Designing a nanobody against a ferredoxin subunit

One arginine stands out on this target, the ferredoxin subunit of a nitrite reductase or ring-hydroxylating dioxygenase from Gammaproteobacteria. It sits in a loop, carries a full positive charge, and has both acidic and basic neighbours. What should a nanobody place against it?

Target sequence: MSTTPTPGASALDKRKLLVCASADLTDRQHRIIPVLFKHEPQSAIVLRHGGQVFAYLNQCVHMVRRLDCMHDAVFDAEHEHLRCSMHGIVYDPTTGESLSVLCSGERLEPLRSMEIDGQVYLVDKRVTSPT
Starting nanobody sequence: QVQLVESGGGLVRTGGSLRLSCAASGSISDDDWMKWYRQAPGLQREWIATIYSEGNTNYASSVEGRFTGSRENEETVYLYLNNLEPEDTAVYYCEVDDEDTNENYWGQGTQVTVSS

That arginine is Arg112. In the starting design, binder Glu99 (CDR3) forms a salt bridge with it, Trp33 (CDR1) packs on it, and Asp31 (CDR1) reaches it with a backbone hydrogen bond. Nearby, binder Asp100 pairs with target Lys125, while CDR2 lies along the target strand from Ser113 to Ile116. Structures and binding effects alike are computed by a model, not measured. Each design below alters the incumbent, the best design so far.

1. Binder Asn56 and Asn58 both sit in CDR2. Asn56 packs on target Ile116, and Asn58 hydrogen-bonds to the backbone of target Glu115. What happens with a paired swap, Asn56 to Gln and Asn58 to Thr? The predicted effect is negative, and the incumbent stays. The model finds no dependable pose, so the new contacts can't be read. One possible reason is that Thr58, being shorter, reaches the Glu115 backbone less well.

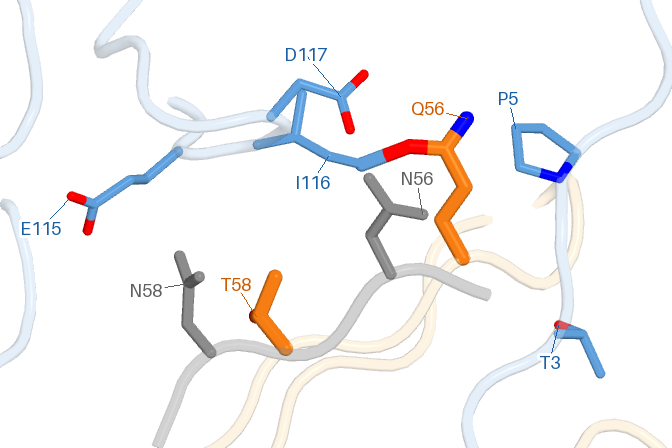
Close-up of Asn56 to Gln and Asn58 to Thr, with old side chains gray, new ones orange and target residues blue, including Glu115 and Ile116. The close-ups each come from a single predicted structure, whose polar contacts are dashed; the discussion ignores those that don't recur across predictions.

2. Now take position 56 alone, Asn56 to Lys. The old side chain packs on target Ile116, and target Asp117 is next door. Does a long, positive side chain help? Computed binding goes up, and Lys56 is carried forward. It still packs on Ile116 and adds a salt bridge with Asp117, so opposite charge is the likely reason. Binder Trp33 also gains packing on target Leu12.

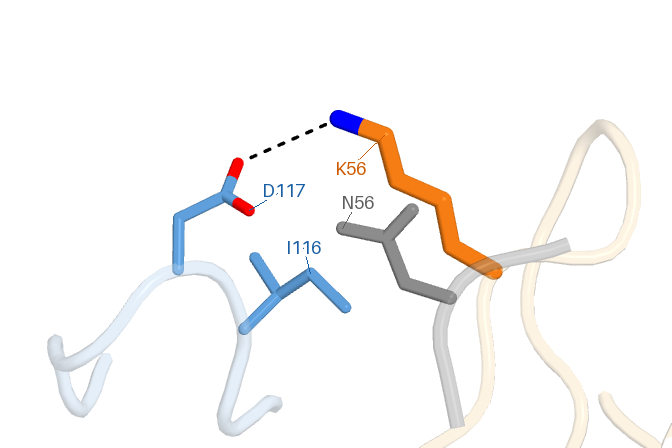
Close-up of Asn56 to Lys beside target Ile116 and Asp117.

3. Three swaps come together here: Tyr52 to Asn and Asn58 to Arg in CDR2, and Glu99 to Asp in CDR3. Tyr52 packs on target Met114, Glu115 and Ile116 and hydrogen-bonds to the Glu115 backbone. Asn58 hydrogen-bonds to Glu115, and Glu99 forms salt bridges with target Arg15 and Arg112. Can smaller or recharged side chains keep this up? Computed binding goes down sharply, and the incumbent stays. No reliable pose emerges. Losing the aromatic ring at 52 may contribute, but the swaps can't be separated.

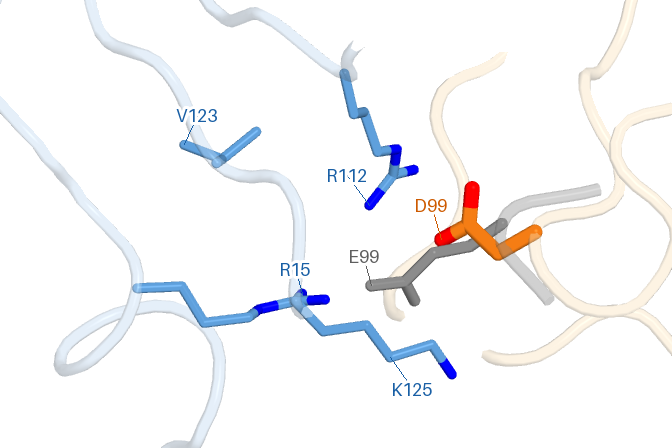
Close-up of Glu99 to Asp, laid onto the earlier design's pose, near target Arg15, Arg112 and Lys125.

4. The next swaps start from side chains that do little: Asp32 to Asn in CDR1, Ser53 to Asp in CDR2 and Asn102 to Tyr in CDR3. Asp32 only grazes target Arg112, Ser53 has no steady contact, and Asn102 brushes target Arg107 and Arg126. Is there anything to gain? The predicted effect is strongly positive, and all three are carried forward. Tyr102 now packs on Arg126, where its broad ring probably suits the long arginine side chain. The pose shifts too: binder Asp97 gains a salt bridge and a backbone hydrogen bond to Arg112, while Trp33 leaves Leu12. Asn32 and Asp53 still contribute little direct contact.

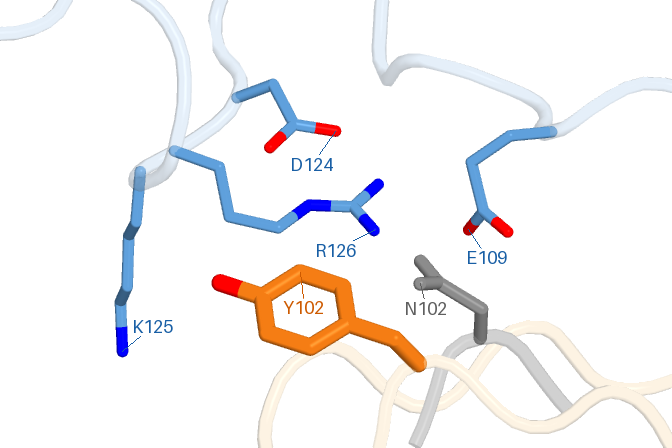
Close-up of Asn102 to Tyr near target Arg126, Lys125 and Asp124.

5. Binder Trp33 packs on target Arg112, Ser113, Met114 and Val123, while Asp97 in CDR3 holds Arg112 by charge. Would you give up that tryptophan for Trp33 to Asp, and reverse the other charge with Asp97 to Arg? For this pair, computed binding goes up, and both swaps stay in. Asp33 now forms a salt bridge with Arg112, so one acid plausibly stands in for the other. Arg97 pairs with target Glu109 and packs on Pro110, though it also sits near the like-charged Arg107 and Arg126. Binder Glu99 gives up its salt bridge with Arg15.

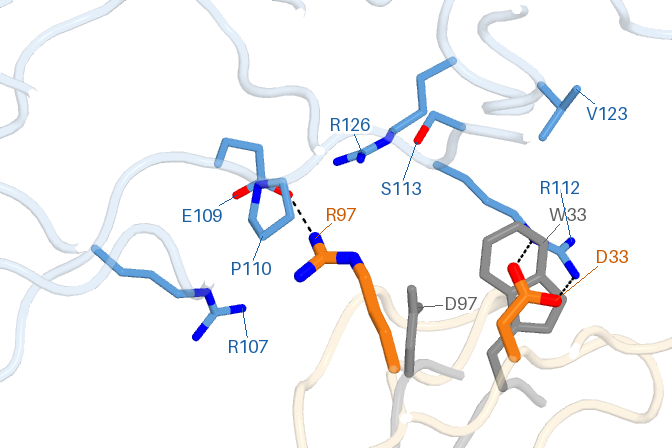
Close-up of Trp33 to Asp and Asp97 to Arg near target Arg112, Glu109 and Pro110.

6. Binder Tyr102 packs on target Arg126. If the attraction were mainly about charge, an acid might serve as well, so what does Tyr102 to Asp do? The predicted effect is strongly negative, and Tyr102 stays. The model offers no trustworthy pose to inspect. Since this swap stands alone, the loss points to the tyrosine itself, probably to its aromatic surface.

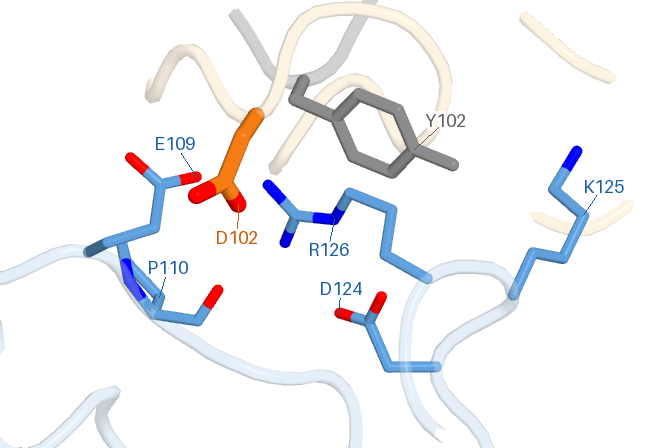
Close-up of Tyr102 to Asp, laid onto the earlier design's pose, near target Arg126, Lys125 and Asp124.

7. Consider Glu54 to His in CDR2, with Glu99 to Phe and Asp100 to Glu in CDR3. Glu54 only grazes target Leu12 and Met114. Glu99 pairs with Arg112 but lies close to the like-charged target Asp124, and Asp100 pairs with Lys125. Does trading one acid for an aromatic ring cost anything? Computed binding holds about level, so the incumbent stays. His54 packs on Leu12, Phe99 packs on Arg112, and Glu100 keeps the Lys125 salt bridge. Phe99 may balance its lost charge pair by relieving the repulsion from Asp124.

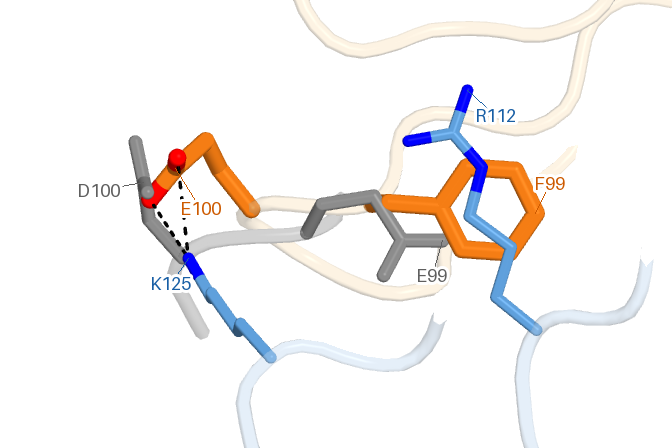
Close-up of Glu99 to Phe and Asp100 to Glu near target Arg112 and Lys125.

8. In the incumbent, binder Tyr52 hydrogen-bonds to target Gln52 and packs on Met114, with Glu54 loosely placed beside it. Could the aromatic side chain move along the loop, with Tyr52 to Pro and Glu54 to Tyr? Computed binding drops heavily, and the incumbent stays. No settled pose appears. Proline can't supply the tyrosine's side-chain hydrogen bond, which may be part of the cost.

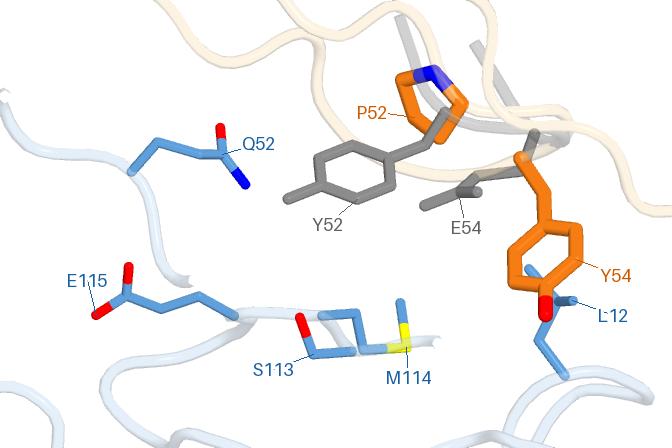
Close-up of Tyr52 to Pro and Glu54 to Tyr, laid onto the earlier design's pose, near target Gln52 and Met114.

9. What if Glu54 to His and Asp100 to Glu return while Glu99 remains? Again, Glu54 only skims Leu12 and Met114, and Asp100 pairs with Lys125. This time the predicted effect is strongly negative, and the incumbent stays. The only difference from design 7 is Phe99, so the pair seems to depend on it. With no firm pose, the contacts can't say why.

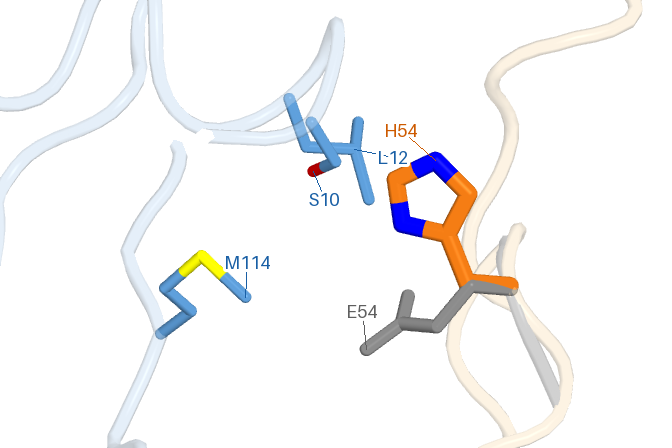
Close-up of Glu54 to His, laid onto the earlier design's pose, near target Leu12 and Met114.

10. Three busy positions change at once: Asp33 to Trp, Arg97 to Tyr and Tyr102 to Ser. Asp33 pairs with target Arg112, Arg97 pairs with Glu109 and packs on Pro110, and Tyr102 packs on Arg126. Can new packing replace the charges? Computed binding falls a long way, and the incumbent stays. Yet the contacts look plentiful: Trp33 packs on Pro110, Leu111 and Arg112, Tyr97 packs on Arg107 and Pro110, and Ser102 hydrogen-bonds to Glu109. They don't explain the drop, though Ser102 does lack the ring that packed on Arg126.

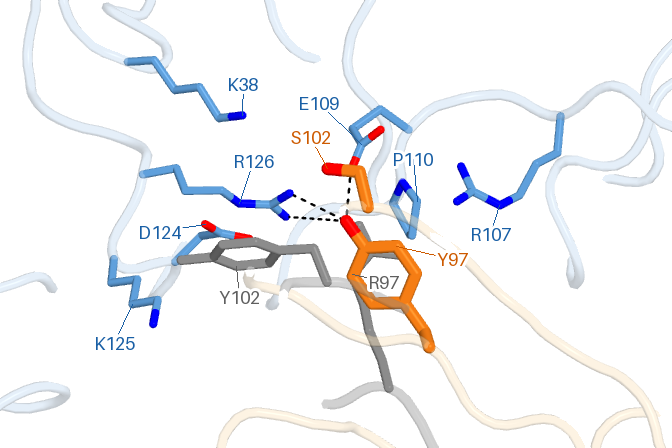
Close-up of Arg97 to Tyr and Tyr102 to Ser near target Arg107, Glu109, Pro110 and Arg126.

11. Next come Lys56 to Glu, Glu99 to Phe and Asn104 to Phe. Lys56 now hydrogen-bonds to the Glu115 backbone, Glu99 pairs with Arg112 near the repelling Asp124, and Asn104 in CDR3 contacts Arg107. Is more aromatic surface worth these polar contacts? The predicted effect is positive, and all three are carried forward. Glu56 packs on Ile116, Phe99 on Arg112 and Phe104 on Pro110. Pairing nonpolar Phe104 with proline is a plausible help, but the gain belongs to the group.

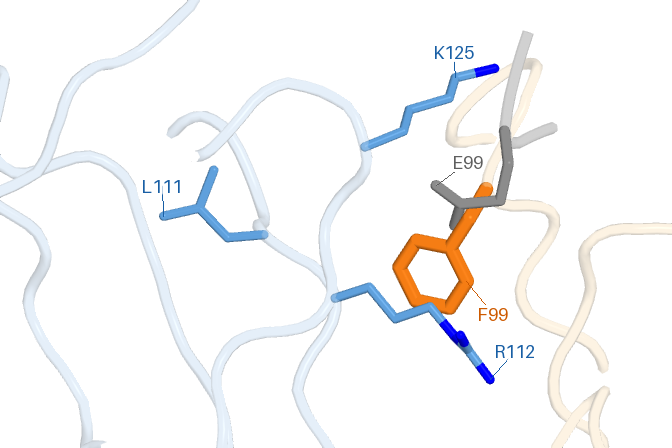
Close-up of Glu99 to Phe near target Leu111, Arg112 and Lys125.

12. In the new pose, binder Glu54 forms salt bridges with target Arg15 and Arg112. Does Glu54 to Asp, the same charge on a shorter side chain, still work? Computed binding barely moves, and Glu54 stays. Asp54 only grazes Leu12 and Met114, but neighbouring Asp53 picks up a salt bridge with Arg112, which may compensate.

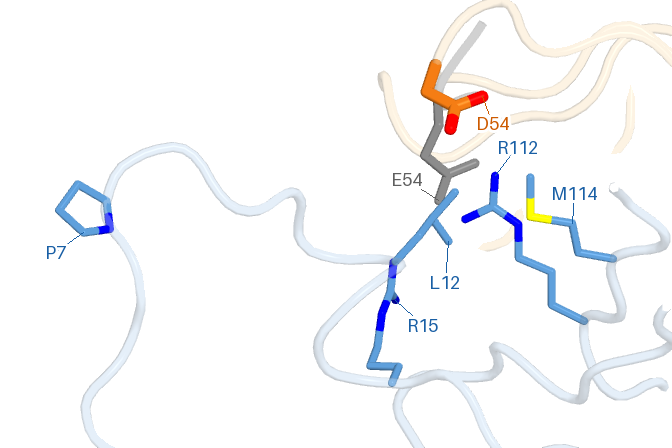
Close-up of Glu54 to Asp near target Arg15, Arg112, Leu12 and Met114.

13. Binder Arg97 now packs on target Phe54 and hydrogen-bonds to the Thr94 backbone. How much rests on it? Try Arg97 to Asn. Computed binding goes down, and Arg97 stays. Asn97 merely brushes Arg107, probably because it is too short to replace those contacts. Binder Asp31 gains salt bridges with Arg112 and Lys125, but they don't make up the loss.

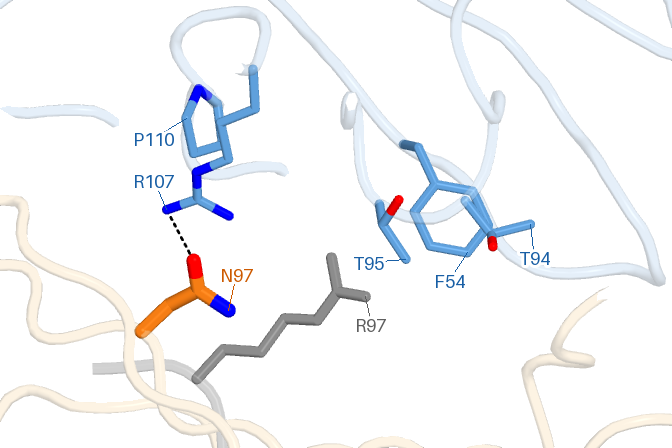
Close-up of Arg97 to Asn near target Phe54, Thr94 and Arg107.

14. What follows from Glu56 to Asn, Phe99 to Glu and Asp100 to Gln? The old side chains pack on Ile116, pack on Arg112 and pair with Lys125, respectively. The predicted effect is strongly negative, and the incumbent stays. Glu99 regains its Arg112 salt bridge but again sits near Asp124. Asn56 and Gln100 touch their old partners only lightly. Neutral Gln100 can't form a salt bridge with Lys125, a likely part of the loss.

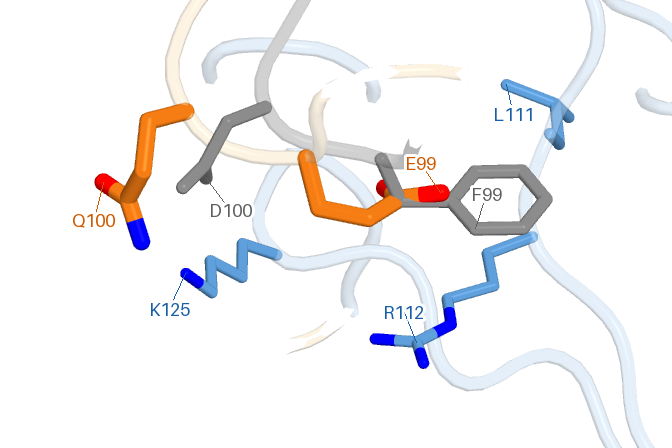
Close-up of Phe99 to Glu and Asp100 to Gln near target Arg112 and Lys125.

15. Consider Asp31 to Tyr, Glu56 to Gly and Phe99 to Gly. Asp31 pairs with target Arg15, Glu56 packs on Ile116, and Phe99 packs on Arg112. Can the interface spare them? Computed binding sinks far below the incumbent, which stays. Tyr31 barely meets Lys125, Gly56 hardly reaches Ile116, and Gly99 has no steady contact. Glycine has no side chain to pack with, which probably contributes.

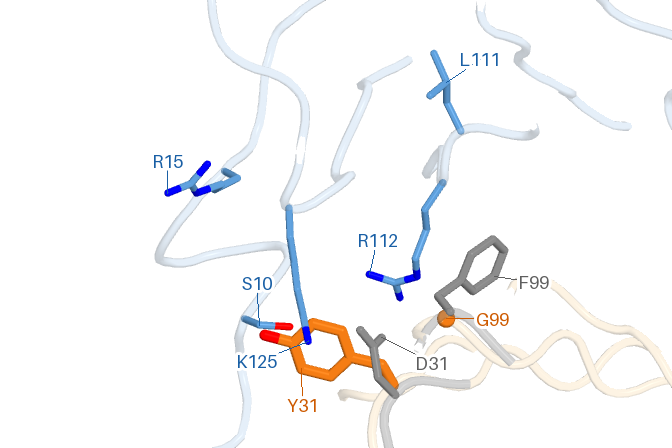
Close-up of Asp31 to Tyr and Phe99 to Gly near target Arg15, Arg112 and Lys125.

The overall best is design 11, predicted to bind far better than the start.

Final nanobody sequence: QVQLVESGGGLVRTGGSLRLSCAASGSISDDNDMKWYRQAPGLQREWIATIYDEGETNYASSVEGRFTGSRENEETVYLYLNNLEPEDTAVYYCEVRDFDTYEFYWGQGTQVTVSS

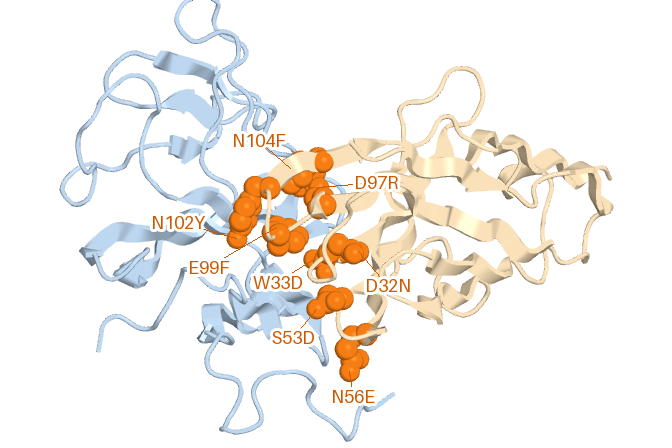
The whole final complex, with the target pale blue, the binder pale orange, and the side chains that differ from the start shown as orange spheres.

What does this target want from a binder? The predictions favor acids facing its basic patch: Asp33 for Arg112, Asp100 for Lys125, and Asp31 and Glu54 around Arg15. Position 54 is the more forgiving, since Asp does about as well as Glu there. In CDR3, the clearest evidence is for Tyr102 against Arg126 and for Arg97 against Phe54 and Thr94, because single swaps at both lower computed binding. Phe99 against Arg112 and Phe104 against Pro110 look favorable, but their gain came as a group. In CDR2, Tyr52 and Asn58 are best kept along Met114 to Ile116, though their replacements were only tried in combination. Position 56 suits a side chain that packs on Ile116, and both Lys and Glu appear in improved designs.

What should you avoid? The predictions speak against an acid at 102, and they give reason for caution about glycine at 56 or 99, a neutral residue at 100, and Glu99 so close to Asp124. Nor is a longer list of contacts a promise of better binding, as design 10 shows.